Mutating a nanobody against a DUF4440 domain-containing protein

The target, a DUF4440 domain-containing protein from Vulcanimicrobium alpinum: MTTADAEHVEATVRALYAAFLEGDRARADALIADGFTFTSPYDDRIDRAAYFERCFPHGDRFKVFEIERVAVVRDDAFVSYRAALVDATTFSNADFVEVRGGRIQSAQVYFGASYRKGRFVPLPGT

The starting nanobody: QVQLVESGGGLVQAGGSLRLSCAASGYIDDIFRMGWFRQAPGKEREGVAAMWLSNDYTLYADSVKGRFTISRDKGKNTVYLQMDSLKPEDTATYYCAARTRKDYVISDYQWGQGTQVTVSS

Modelled complex:
Amino acid sequence: MTTADAEHVEATVRALYAAFLEGDRARADALIADGFTFTSPYDDRIDRAAYFERCFPHGDRFKVFEIERVAVVRDDAFVSYRAALVDATTFSNADFVEVRGGRIQSAQVYFGASYRKGRFVPLPGT
Amino acid sequence: QVQLVESGGGLVQAGGSLRLSCAASGYIDDIFRMGWFRQAPGKEREGVAAMWLSNDYTLYADSVKGRFTISRDKGKNTVYLQMDSLKPEDTATYYCAARTRKDYVISDYQWGQGTQVTVSS
Repeated sequence: MTTADAEHVEATVRALYAAFLEGDRARADALIADGFTFTSPYDDRIDRAAYFERCFPHGDRFKVFEIERVAVVRDDAFVSYRAALVDATTFSNADFVEVRGGRIQSAQVYFGASYRKGRFVPLPGT
Repeated sequence: QVQLVESGGGLVQAGGSLRLSCAASGYIDDIFRMGWFRQAPGKEREGVAAMWLSNDYTLYADSVKGRFTISRDKGKNTVYLQMDSLKPEDTATYYCAARTRKDYVISDYQWGQGTQVTVSS
């Protein structure tokens, strides 16, 4: 993996977060593979269509989304970020993102603890 | 820090047309999405049309699809709503809206003051 290849992987991954936060469906469509799968505590390897129906709209709930680090290993990226929602919930997550052929093949979200006004709150939906 | 000014509202007969304009000023470089909402008396404000400024992607409410068209003047950060085949149920105050993203902060909707559209039967 050259430095230029790693920079391309990181740029692709950052572009997906931007499309998600902005609700830009057309941009997100262009960035993800046909066989894309998405995994989170709520979603077990859901396909592209289910991702756009169930997950993508949640981008509108974010007030702050600060990527702390992107670590690229071959064609994969680990991403850590801090987020705040419009309802004042804050959390830190890590994502594992696989990129193949210039497109995002998969994304897996690992939830960190959530807080509101400095107090721990349960994970959403628990 | 975005100011939005709507114009072009008015009274029109059913079947007629109007064209609304929304000019954005202030910190306009960070706007990623502009659009139109409407609110009839006693109803909640609802989305009508939206445009993503980086790629001109558009989205319409089902109730207006095929009748309304959002467009922009790329050089002026002005968006338009062309409203054709107007119906009495389109009567509402129409609001221009914008969202911005700067660094890692995403804004709430920034709203104009609204412009009245009245469609007579």

Residues are numbered sequentially along each chain, not by an antibody scheme. The site spans two stretches of the target, Ala18 to Arg27 and Asp60 to Glu66. The binder's Phe32 and Arg33 (CDR1), Trp52 (CDR2) and Arg101 (CDR3) gather around target Glu22, while its Tyr104 and Ile106 form backbone hydrogen bonds with a target strand. All structures and outcomes here are computed predictions, not measurements.

The Y57T mutant is predicted to outperform the starting design. In CDR2, Tyr57 lies against target Arg25 and Ala26, whereas threonine touches only Ala26. A smaller side chain may fit more easily, though the contacts do not explain the gain. Y57T is carried forward.

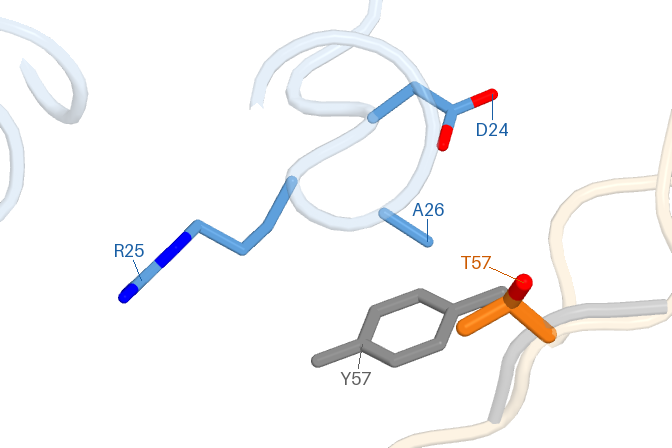
Y57T beside target Asp24, Arg25 and Ala26, with the old side chain gray, the new one orange and target residues blue. Dashes in these pictures mark polar contacts in a single prediction; the description keeps to bonds found in a majority of the models.

For N55L with Y104N, the prediction in a word is better. Binder position 55 trades a hydrogen bond to target Asp24 for packing against Ala26 and Arg27, whose hydrocarbon portions plausibly suit leucine. Asn104 keeps tyrosine's backbone bond to target Phe65 and its contact with Glu66, and adds packing on Phe65. Binder Trp52 gains a bond to the target's Gly23 backbone. Either mutation could be responsible, and both are kept.

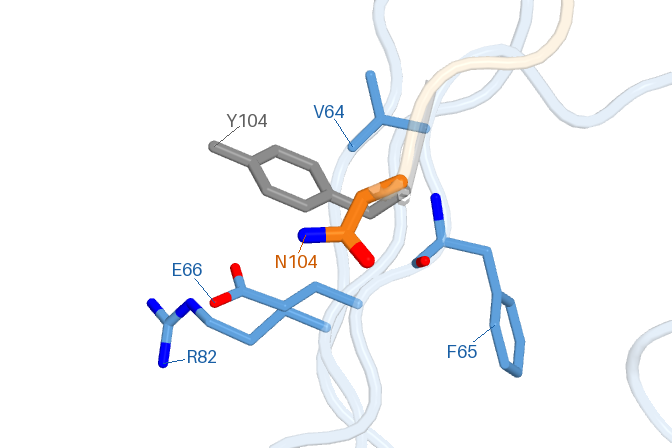
Y104N beside target Val64, Phe65, Glu66 and Arg82.

Bearing W52R, N104Y and I106E, the binder is expected to bind far less strongly than the best design so far, and it cannot be placed reliably. Trp52 had rested on target Gly23 and Asp24, and Ile106 on Leu21, Phe62 and Val64. Putting a charge against that hydrophobic trio is probably costly, although no mutation is tested alone.

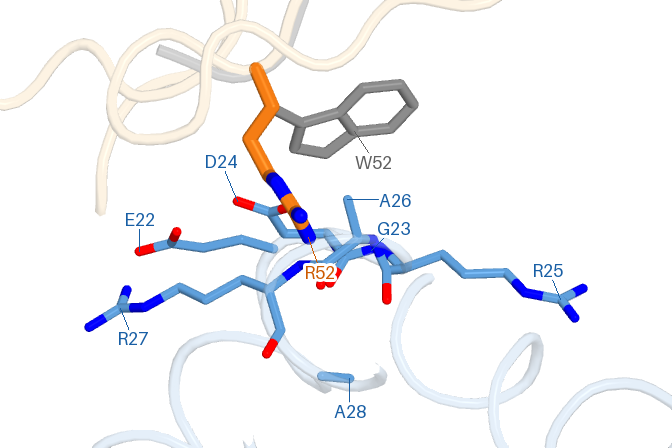
W52R overlaid on the earlier pose, with target Glu22 through Ala28.

In the predictions, R33H, S54D and L55F together appear to compromise binding severely. His33 loses arginine's salt bridge to target Asp60 and its bond to the Glu22 backbone, and binder Arg99 also lets go of Asp60. Ser54 had hydrogen-bonded to target Asp24, whereas Asp54 sits near Glu22, which likely repels it. Phe55 touches target Arg27 but no longer Ala26.

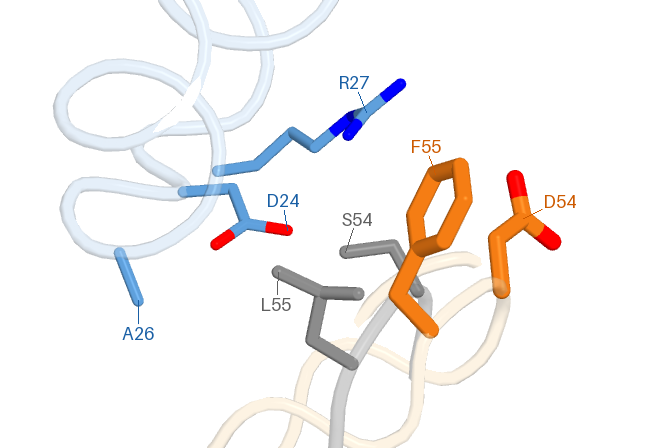
L55F and S54D beside target Asp24, Ala26 and Arg27.

Judged against the best design so far, the mutant with R33T, N104T and V105G has a much looser predicted hold. Its position on the target is uncertain. Threonine cannot replace Arg33's salt bridge, and although Val105 only grazes target Lys63 and Val64, glycine could slacken the segment that pairs with the strand.

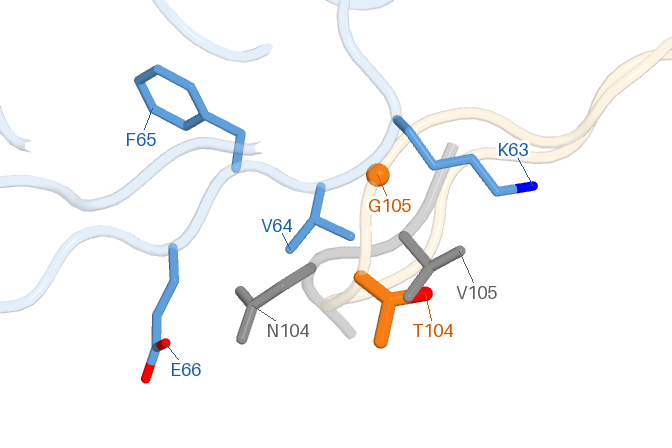
N104T and V105G overlaid on the earlier pose, with target Lys63 through Glu66.

With L55D, N104Y and V105T, modelled binding falls far short of the best design so far. Tyr104 makes the same contacts as asparagine, and Thr105 remains peripheral. Asp55, however, replaces leucine's packing with a negative charge near target Asp24, and binder Ser54 and Trp52 each lose a hydrogen bond. Repulsion is a likely contributor.

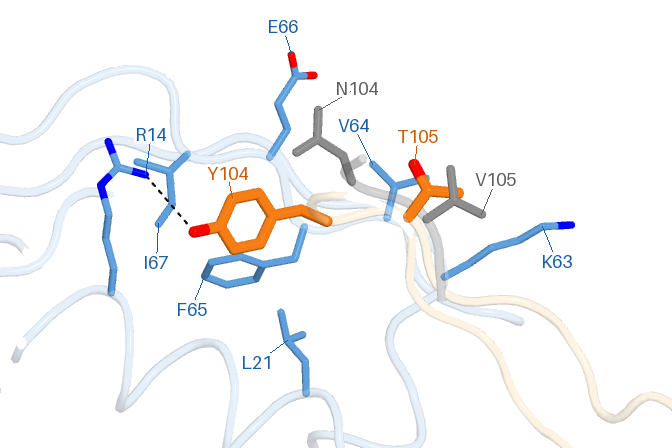
N104Y and V105T with target Leu21 and Lys63 through Ile67.

The computed verdict on R101Y, N104L and I106V is, in short, far worse. No dependable complex emerges. Arg101 had lain along target Ala18, Leu21 and Glu22 while forming a salt bridge with Glu22, which tyrosine cannot do. Valine also offers the hydrophobic patch less surface than Ile106, so several losses may add up.

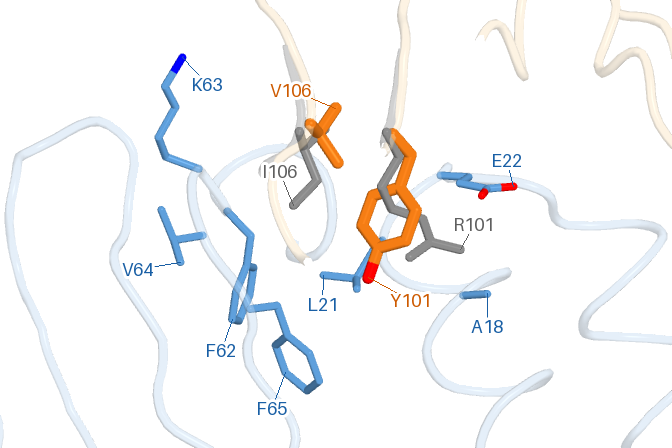
R101Y and I106V overlaid on the earlier pose, with target Ala18, Leu21, Glu22 and Phe62 through Phe65.

Carrying D103G and S107G, the binder is predicted to bind less strongly. Neither CDR3 position touches the target steadily, before or after. Yet binder Arg33 loses its links to target Glu22 and Asp60, and Trp52 its bond to Gly23, despite some new contacts elsewhere. Glycine's flexibility may let the interface shift.

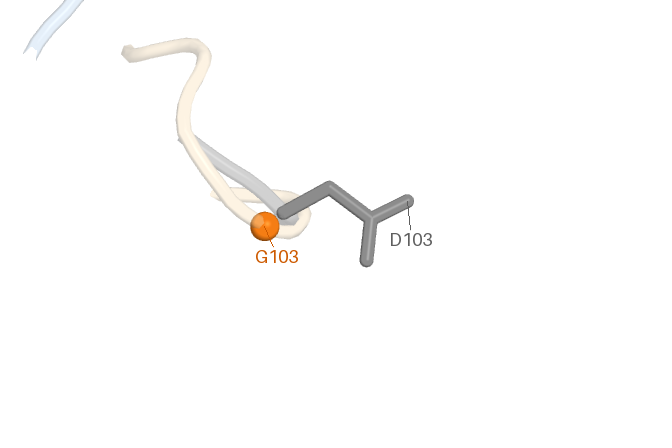
D103G, with no target residue near enough to draw.

As modelled, S54T, R101S and V105F appear to weaken binding greatly, leaving no trustworthy placement. Serine has neither the reach nor the charge that Arg101 brings to target Glu22. Crowding from Phe105, or disturbance of Ser54's bond to target Asp24, could also contribute.

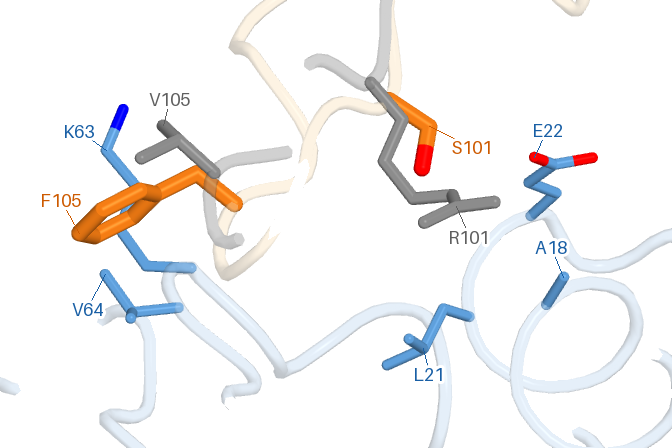
R101S and V105F overlaid on the earlier pose, with target Ala18, Leu21, Glu22, Lys63 and Val64.

Compared with the best design so far, the F32M mutant's predicted grip is far looser. Phe32 had pressed against target Glu22, and with methionine the binder finds no convincing position. This single mutation suggests that the flat, rigid ring gives support that a flexible hydrophobic chain cannot.

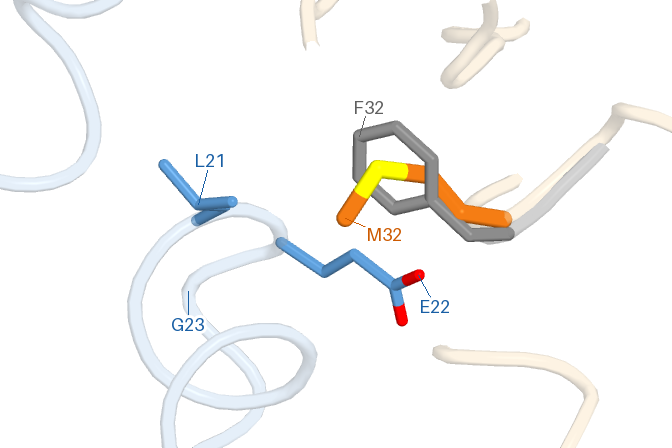
F32M overlaid on the earlier pose, with target Leu21, Glu22 and Gly23.

The mutant with M34I, V105I and D108A surpasses the best design so far in predicted binding. Binder positions 34 and 108 make no lasting target contact in either form, and Ile105 merely brushes target Lys63, where valine brushed Lys63 and Val64. The contacts do not account for the gain, which may come from loop shape. All three mutations are carried forward.

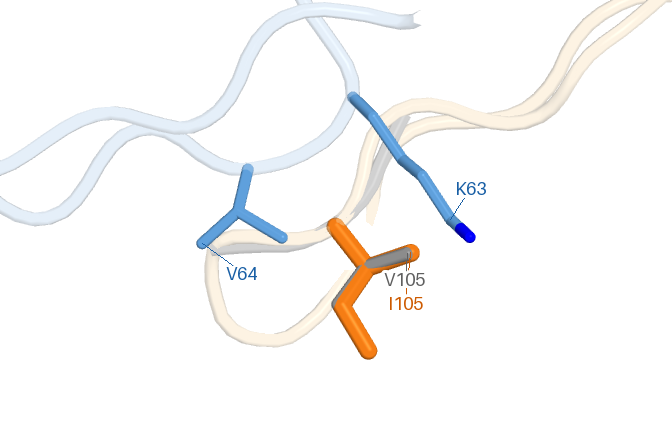
V105I beside target Lys63 and Val64.

Summed up briefly, the prediction for W52Q with T57H is much worse. The binding arrangement becomes unclear. Glutamine can form hydrogen bonds but lacks the broad ring that Trp52 lays over target Gly23 and Asp24. Histidine also puts a ring back where Thr57 meets target Ala26, and either change could be at fault.

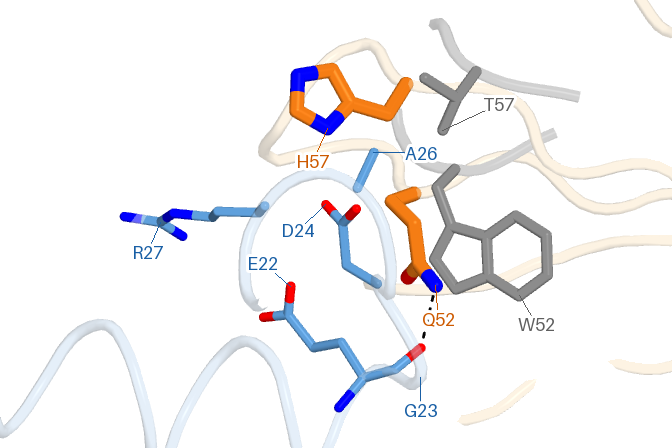
W52Q and T57H with target Glu22, Gly23, Asp24, Ala26 and Arg27.

With R99Y, N104W and I106F, the binder is expected to bind much more weakly, and its placement is unresolved. Tyrosine removes the charge that Arg99 pairs with target Asp60. Large rings replacing Asn104 and Ile106 may also obstruct the backbone bonds to target Phe65 and Lys63.

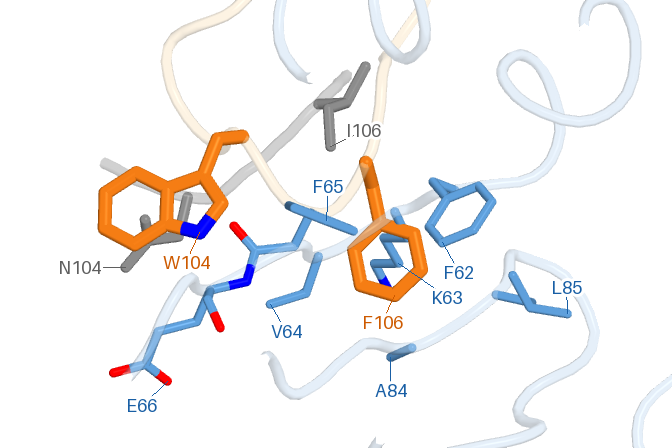
N104W and I106F overlaid on the earlier pose, with target Phe62 through Glu66, Ala84 and Leu85.

L55G appears to reduce predicted binding. Leu55 by now rests only on target Ala26, and glycine makes no steady contact. Binder Ser54 also loses its bond to target Asp24, and Arg101 its contact with Ala18. Leucine therefore seems both to pack and to steady CDR2.

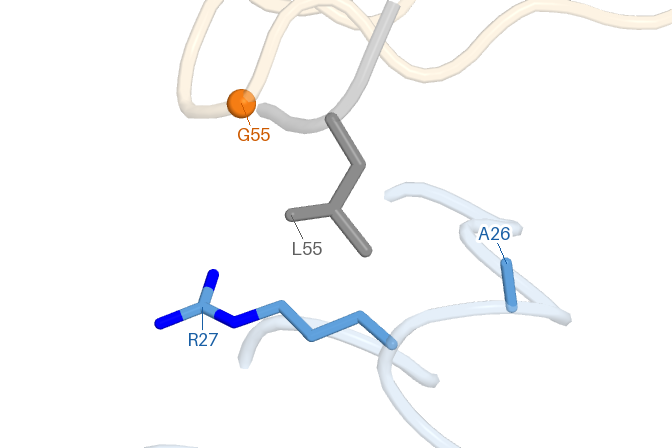
L55G beside target Ala26 and Arg27.

Against the best design so far, the mutant with N104Y, S107G and A108K has a far weaker computed hold. It settles into no reliable position. Of the replaced residues, only Asn104 had steady contacts, with target Phe65 and Glu66, and tyrosine has made those before. The contacts leave this result unexplained.

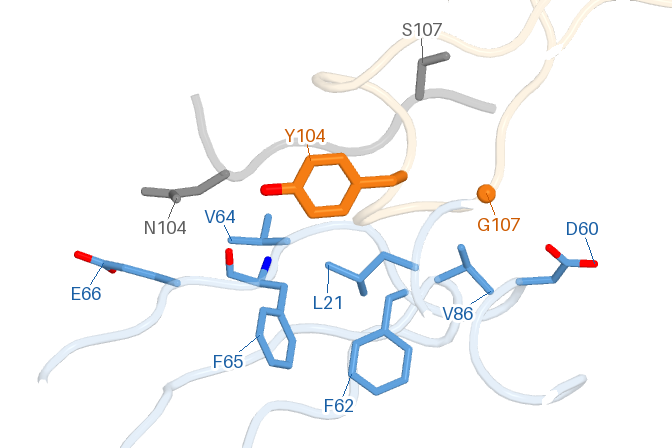
N104Y and S107G overlaid on the earlier pose, with target Asp60, Phe62 and Val64 through Glu66.

The best design overall carries M34I, N55L, Y57T, Y104N, V105I and D108A, and is predicted to bind far better than the start, with a confidently modelled interface.

Its sequence: QVQLVESGGGLVQAGGSLRLSCAASGYIDDIFRIGWFRQAPGKEREGVAAMWLSLDTTLYADSVKGRFTISRDKGKNTVYLQMDSLKPEDTATYYCAARTRKDNIISAYQWGQGTQVTVSS

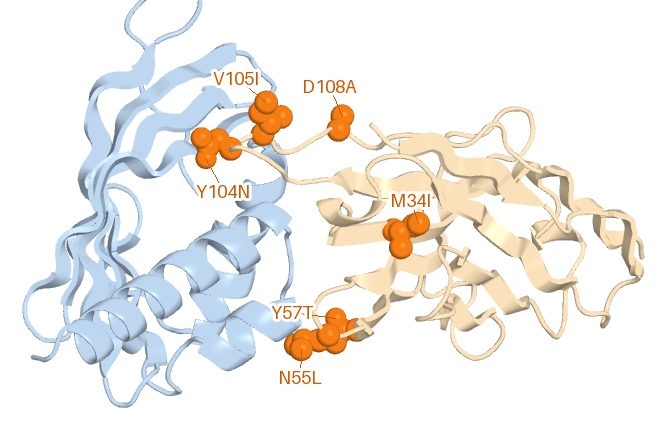
The final complex, with the target pale blue, the binder pale orange and side chains that differ from the start as orange spheres.

The predictions favor a binder that meets this target's acidic residues with arginines: Arg33 and Arg99 for target Asp60, and Arg101 for Glu22. They also favor aromatic rings, Phe32 and Trp52, against target Glu22 to Asp24. Of these five binder residues, only Phe32 is tested alone. The rest of the CDR2 contact does best with Ser54 bonding to target Asp24, and with hydrophobic Leu55 and small Thr57 on Ala26.

Along the target strand, the predictions favor backbone pairing through a compact Asn104 and an aliphatic Ile106, whose side chain covers target Leu21, Phe62 and Val64. They disfavor replacing the arginines or rings, acidic residues at binder positions 54, 55 and 106, and glycine at 55 or within CDR3. Most of these cautions come from combined mutations, so the blame on any one position remains an inference.